Biochemist: The target is a bacterial PilZ domain-containing protein, with this sequence: MDSKPEGRAYFRAAVSIPARYAVDGRLGYAEGWINDLSGGGVKLVTGEDLPAGGVLALRFLLPESPEPIDAHGRVVLSYRDHPQGRYALGVTFTAIDGGQRERIVRYVQTLQLRHLQEGMR

The starting minibinder is: GLSPEDAEKLFEAAEALYEAKKQGKDPKEIRRARNKLIRVVREQIKTADPETRKFLEAWLRWLEENA

The predicted pose of the binder on its target:
Amino acid sequence: MDSKPEGRAYFRAAVSIPARYAVDGRLGYAEGWINDLSGGGVKLVTGEDLPAGGVLALRFLLPESPEPIDAHGRVVLSYRDHPQGRYALGVTFTAIDGGQRERIVRYVQTLQLRHLQEGMR
Amino acid sequence: GLSPEDAEKLFEAAEALYEAKKQGKDPKEIRRARNKLIRVVREQIKTADPETRKFLEAWLRWLEENA
């Protein structure tokens, strides 16, 4: 009945993936970095502070296809990221193709397995 | 991460490969786009921080095997 709790369904991985984003209502793209990735969202590092509730389109690459991941997201948290006055934006996905989400989930699983193997050394 | 300049190069090369495959370009054009992306990735690996290098190395491995 309530067998699909969304709030904890996705593992997270520390990453360093270039990303482009477009803020709803603004022309053009800006560039940033994803440093935390899950099937449910990302942490986007950027040079600008975007308010919580802000809507943006995201585009980034995973190293298993030249096809970009495209998603829409909403900023749920913004805080200053050290060093150098950058901001970290917690972004939850509000629209993403199921196949694209699966690409993310599989990639994160691969990274988590690698991390466990490194920690067992 | 990658510098803005390097990120732009990576996105442009990846998009060129993706679009060539999507549009059904002839095999020579697809191979040319693949080789350009490989060159971009190999160059960026040389100066990448450890986490970015992991990303780029995974890209290179995939490209050499599948693209």

All the structures and binding effects here come from computation rather than measurement.

What does Glu51Tyr do in the binder's third helix?

Structural biologist: It ranks worse than the starting design, which remains the incumbent. Glu51 only grazes the target's Ser16, and with tyrosine there the binder cannot be placed reliably. The bulky ring may fit poorly, but such a faint original contact explains little.

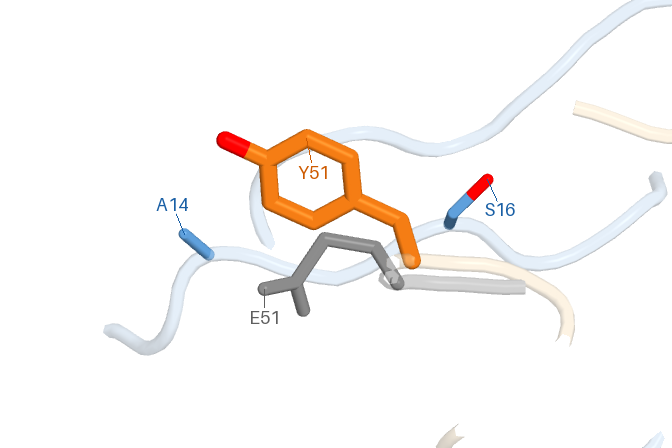
Glu51Tyr is laid onto the earlier pose near target Ala14 and Ser16, with the old side chain gray, the new one orange and target residues blue. These views use one predicted model apiece and draw its polar contacts as dashes; the text follows the consensus of the predictions, so the two can differ.

Biochemist: What about Gly1Gln at the binder's N-terminus, with Trp62Tyr in its third helix?

Structural biologist: This mutant outperforms the start in silico and becomes the incumbent. Gly1 merely brushes the target's Ser16 and Trp33, whereas glutamine has a side chain to rest against Trp33. Tyr62 lies along the target loop at Glu64, Ser65 and Pro66, as tryptophan does, but gives up a hydrogen bond to the Glu64 backbone. Either edit could account for the gain.

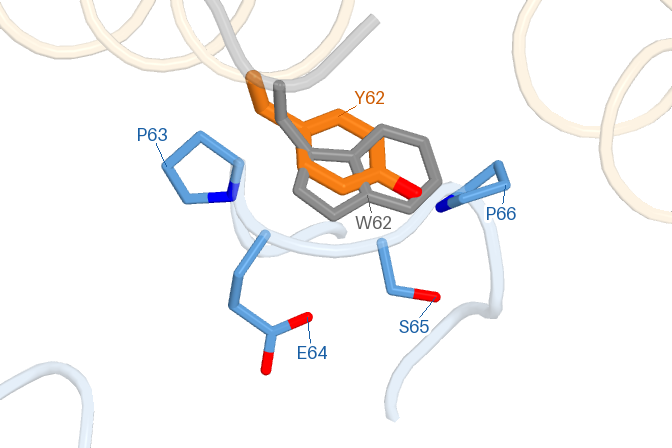
Trp62Tyr is shown with target Pro63, Glu64, Ser65 and Pro66.

Biochemist: How does Gln1Pro fare together with Glu8Asn in the first helix?

Structural biologist: The pair is predicted to boost binding greatly, and both edits are carried forward. Pro1 keeps the contact with the target's Trp33, and proline's rigid ring often sits well on an aromatic face. Glu8 hardly reaches the target's Arg20, while Asn8 accepts a hydrogen bond from it. Both are plausible gains, though their shares cannot be separated.

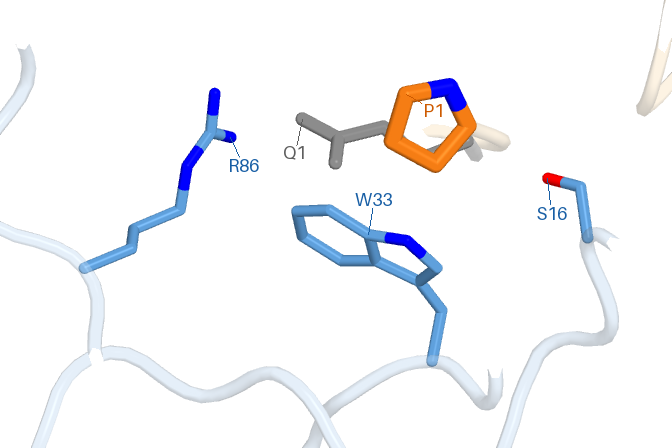
Gln1Pro is shown with target Ser16, Trp33 and Arg86.

Biochemist: And Phe11Ser in the first helix, combined with Tyr62Thr?

Structural biologist: That mutant is strongly disfavored by the calculation. The binder's Phe11 spans two target strands, touching Pro18, Ala19, Arg20, Arg59, Phe60 and Leu61, and its Tyr62 covers the loop from Pro63 to Pro66. The mutant adopts a different pose, with Ser11 skimming the target's Gln112 and Leu116 and Thr62 making no lasting contact. Small polar side chains presumably cannot replace the surface of both rings.

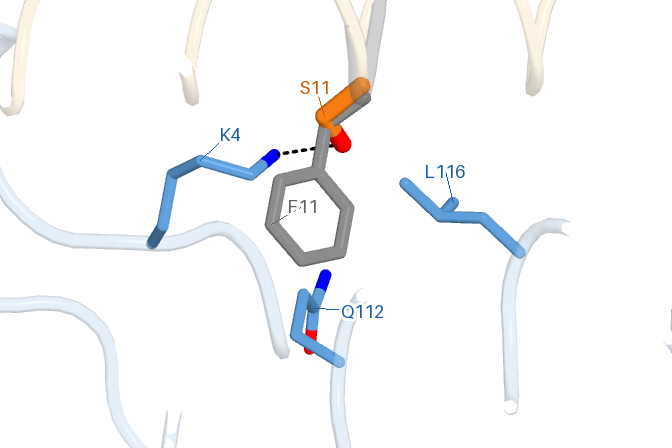
Phe11Ser is shown near target Lys4, Gln112 and Leu116, with the old binder laid onto the new pose.

Biochemist: What happens with Leu10Phe and Phe11Glu, neighbors in the first helix?

Structural biologist: They rank far worse than the incumbent, and no dependable pose emerges. In the incumbent, both positions touch the target's Leu61. Glutamate might seem to suit the target's nearby Arg20 and Arg59, but it trades a broad nonpolar ring for a charge that is costly to bury. That is a likely problem, although the larger Phe10 may contribute.

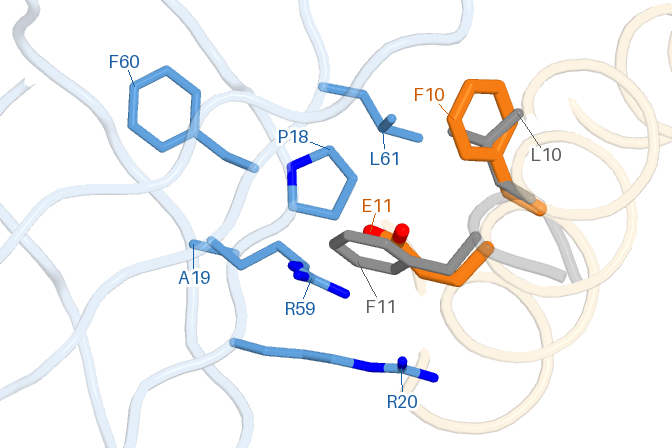
Phe11Glu and Leu10Phe are laid onto the earlier pose beside target Pro18, Ala19, Arg20, Arg59, Phe60 and Leu61.

Biochemist: What does Phe55Tyr do in the third helix?

Structural biologist: It is favored by the calculation and gives a new incumbent. The ring still nestles against the target's Ile17, Pro18, Leu61 and Pro63, and tyrosine adds a hydrogen bond to the Leu61 backbone. That bond probably outweighs the contacts lost elsewhere, between binder Leu10 and target Leu61 and between binder Trp59 and target Leu62.

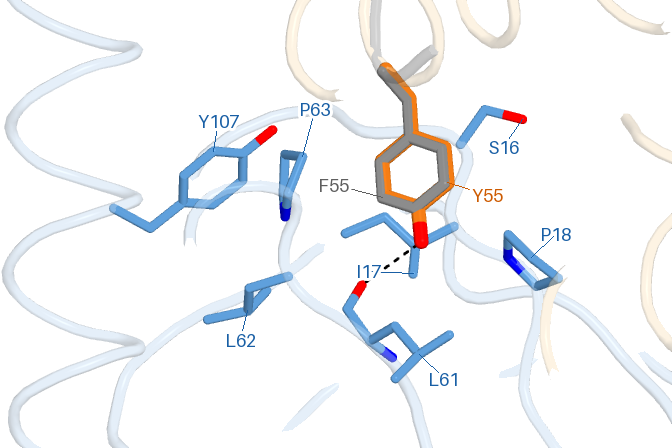
Phe55Tyr is shown with target Ser16, Ile17, Pro18, Leu61, Leu62, Pro63 and Tyr107.

Biochemist: How about Pro1Ala with Phe11Tyr?

Structural biologist: The combination is computed to be unfavorable. Ala1 still touches the target's Trp33. Tyr11 hydrogen bonds to the target backbone at Pro18, Ala19 and Arg20, but its nonpolar contact narrows to Arg20 and Leu61, and the binder's Ala14 loses Leu61. New hydrogen bonds may not repay the lost packing, though removing the proline could also matter.

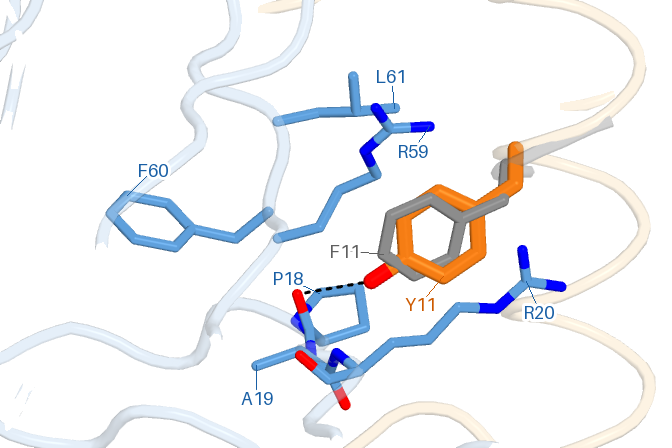
Phe11Tyr is shown with target Pro18, Ala19, Arg20, Arg59, Phe60 and Leu61.

Biochemist: What if Phe11Glu is paired with Leu17Ile, also in the first helix?

Structural biologist: This mutant underperforms badly in silico, and its position on the target is uncertain. In the incumbent, Leu17 leans on the target's Pro66, and isoleucine is a conservative substitute. With Phe11Glu now common to two large setbacks, I suspect the loss of the ring over the target's strands.

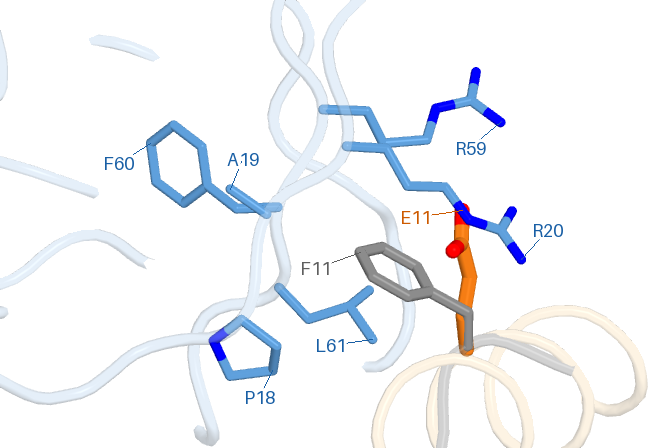
Phe11Glu is laid onto the earlier pose beside target Pro18, Ala19, Arg20, Arg59, Phe60 and Leu61.

Biochemist: What do Leu17Tyr and Tyr62His do together?

Structural biologist: They are predicted to diminish binding sharply, leaving no trustworthy pose. The binder's Leu17 and Tyr62 both meet the target's Pro66, with Tyr62 also running along Pro63, Glu64 and Ser65. Histidine offers a smaller, more polar ring, while Tyr17 adds bulk and a hydroxyl. Either could upset the fit around this loop.

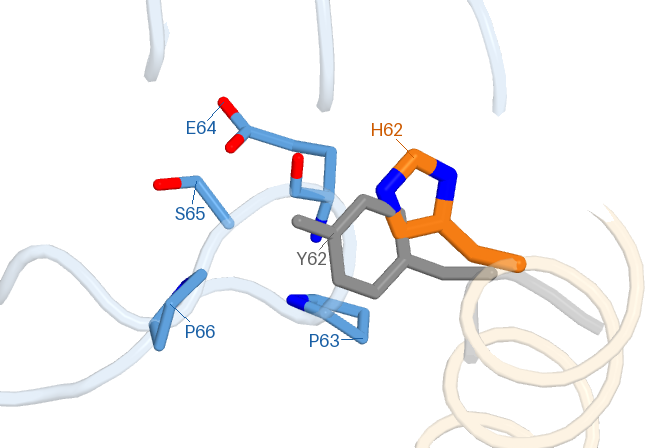
Tyr62His is laid onto the earlier pose beside target Pro63, Glu64, Ser65 and Pro66.

Biochemist: And Glu51Ile on its own?

Structural biologist: It ranks about level with the incumbent, which stays. By now the binder's Glu51 rests against the target's Val15 and Ser16, and isoleucine does the same. The negative charge appears dispensable, and a nonpolar replacement brings no clear advantage.

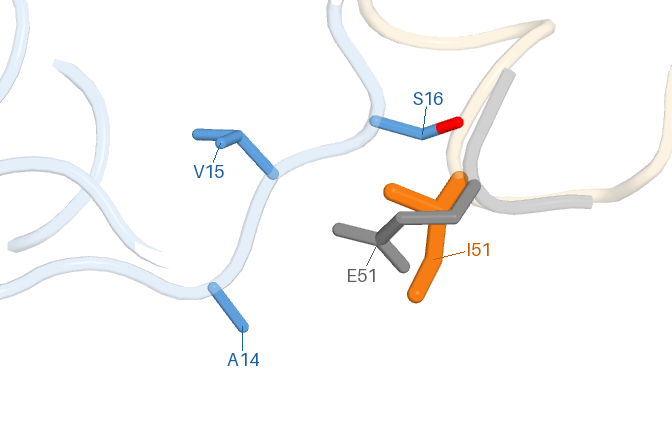
Glu51Ile is shown with target Ala14, Val15 and Ser16.

Biochemist: What comes of Tyr18Arg in the binder's first helix?

Structural biologist: It is computed to be highly unfavorable, with no convincing placement of the binder. Tyr18 lies across the target's Pro66, Glu67 and Pro68. Arginine could in principle pair with Glu67, but this proline-rich stretch seems to need a flat ring more than a flexible, charged side chain.

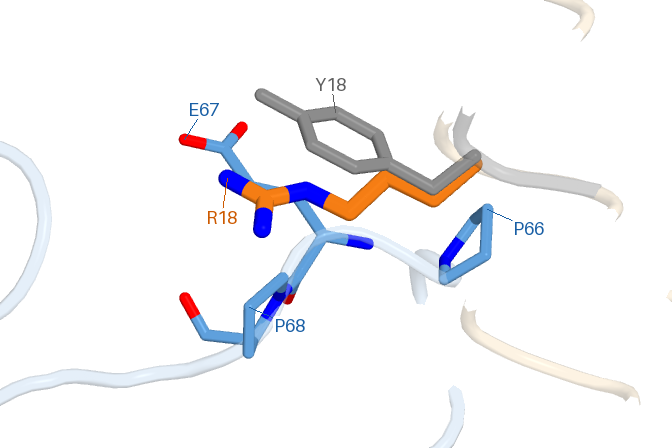
Tyr18Arg is laid onto the earlier pose beside target Pro66, Glu67 and Pro68.

Biochemist: What about reversing a charge with Glu51Lys?

Structural biologist: The calculation is essentially indifferent, so the incumbent stands. Lysine keeps the contact with the target's Val15 and lets go of Ser16. Since negative, nonpolar and positive side chains fare alike, charge probably matters little at this position.

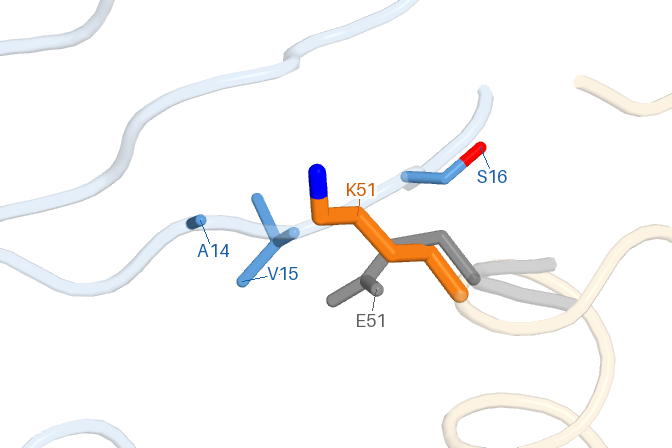
Glu51Lys is shown with target Ala14, Val15 and Ser16.

Biochemist: How does Trp59Phe in the binder's third helix compare?

Structural biologist: It underperforms the incumbent in silico. Trp59 reaches the target's Leu61, Pro63, Ser65 and Pro66, and phenylalanine falls short of Pro66. The binder's Ala7 also loses target Pro18, and its Tyr62 loses Pro63. Tryptophan's larger ring system may help seat the neighboring residues as well as covering the loop.

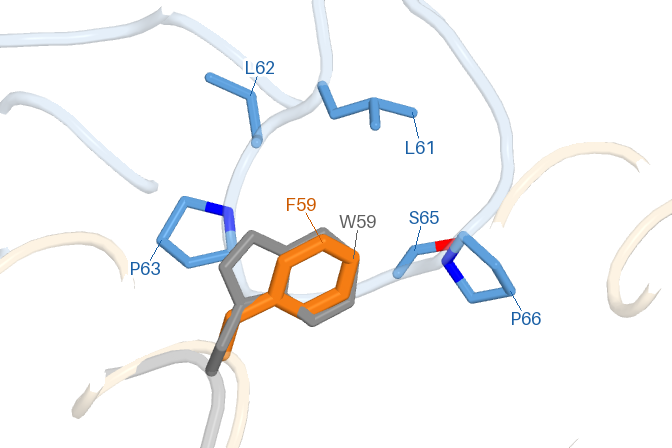
Trp59Phe is shown with target Leu61, Leu62, Pro63, Ser65 and Pro66.

Biochemist: And Leu2Gly, in the binder's N-terminal loop?

Structural biologist: That edit is disfavored by the calculation. Leucine's contact with the target's Pro18 gives way to a hydrogen bond from the glycine backbone to Trp33. The binder's Ala7 and Thr52 gain contact with Trp33, and its Glu15 forms a salt bridge with target Arg20. However, Ala7, Trp59 and Tyr62 part from target Pro18, Leu61 and Pro63, respectively. The lost nonpolar contacts seem to be worth more than the new ones.

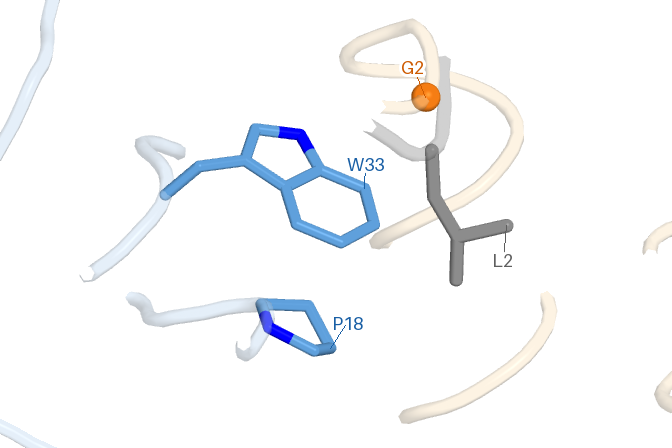
Leu2Gly is shown with target Pro18 and Trp33.

Biochemist: What does Leu17Ile do by itself?

Structural biologist: Predicted binding is about unchanged, and the edit is not kept. Isoleucine sits against the target's Pro66 just as leucine does, while the binder's Ala14 gains that proline and its Trp59 loses it. This points to Phe11Glu as the cause of the large drop when the two edits are combined.

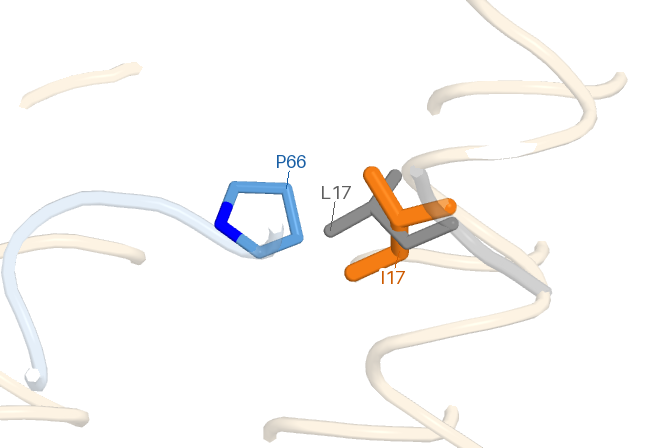
Leu17Ile is shown with target Pro66.

Biochemist: How about Leu10Met with Leu17Phe?

Structural biologist: This mutant performs much like the incumbent in silico and does not replace it. Leu10 is now only in glancing contact with the target's Pro18 and Leu61, and methionine just brushes Leu61. Phe17 keeps the contact with Pro66, and the binder's Trp59 picks up target Leu62. Position 17 seems to have room for a ring, so bulk alone is unlikely to explain the mutant containing Tyr17.

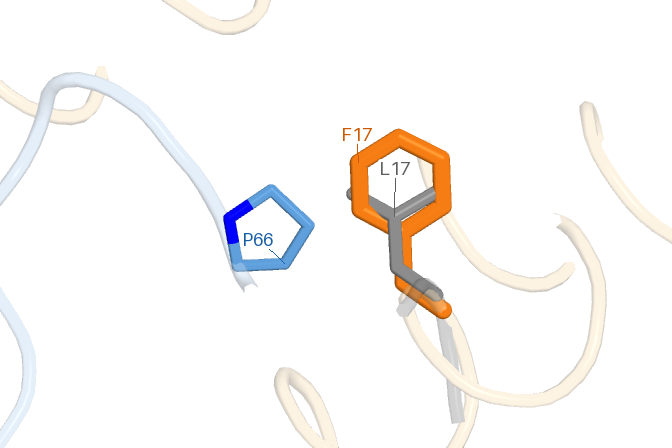
Leu17Phe is shown with target Pro66.

Biochemist: What do Glu51Leu and Trp59Leu give?

Structural biologist: They rank worse, and the incumbent holds. Leu51 keeps the target's Val15 but not Ser16, and Leu59 retains only Pro63 from tryptophan's footprint. The binder's Leu2 and Ala7 both lose target Pro18, and its Tyr62 loses Pro63. Given the results for Ile51, Lys51 and Phe59, shrinking Trp59 is the likelier cause, though this mutant does not isolate it.

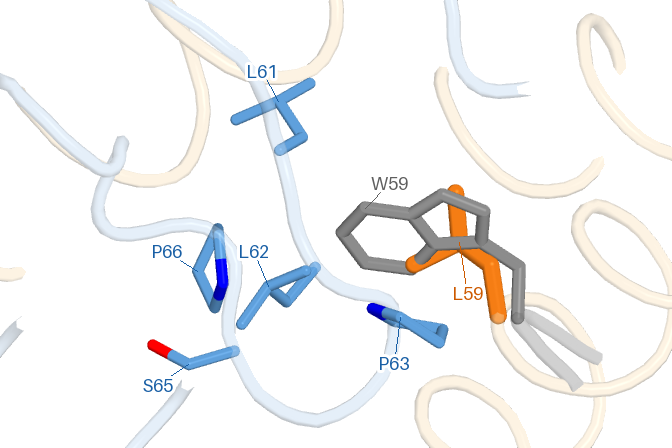
Trp59Leu is shown with target Leu61, Leu62, Pro63, Ser65 and Pro66.

Biochemist: Which design comes out best overall?

Structural biologist: The one carrying Gly1Pro, Glu8Asn, Phe55Tyr and Trp62Tyr. It ranks far better than the start, and its interface is predicted with confidence. Its sequence is: PLSPEDANKLFEAAEALYEAKKQGKDPKEIRRARNKLIRVVREQIKTADPETRKYLEAWLRYLEENA

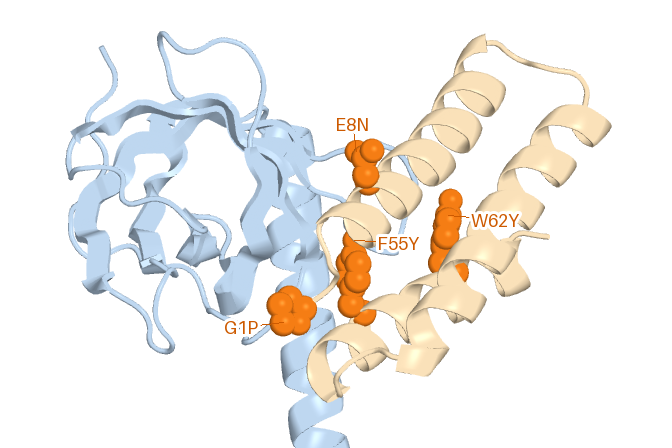
The final complex has the target in pale blue, the binder in pale orange and the side chains that differ from the start as orange spheres.

Biochemist: So what does this target want from a binder?

Structural biologist: The predictions favor broad aromatic coverage of the target's strands around Pro18 and Leu61 and its loop from Pro63 to Pro68. On the binder, that means phenylalanine at 11 across the strands, tyrosine at 18 over Pro66 to Pro68, and tryptophan at 59 along the loop, with tyrosine at 62 beside it. Tyrosine at 55 adds a backbone hydrogen bond while preserving the ring's contacts.

Near the binder's N-terminus, they favor leucine at 2 against the target's Pro18, along with the pairing of Pro1 against target Trp33 and Asn8 bonded to target Arg20. Binder position 17 accepts leucine, isoleucine or apparently phenylalanine, and position 51 accepts glutamate, isoleucine or lysine, though tyrosine there is disfavored in the starting design.

The predictions argue against putting a charge in place of the binder's Phe11 or Tyr18, shrinking its Trp59 or Leu2, and giving up nonpolar contact to gain hydrogen bonds or salt bridges.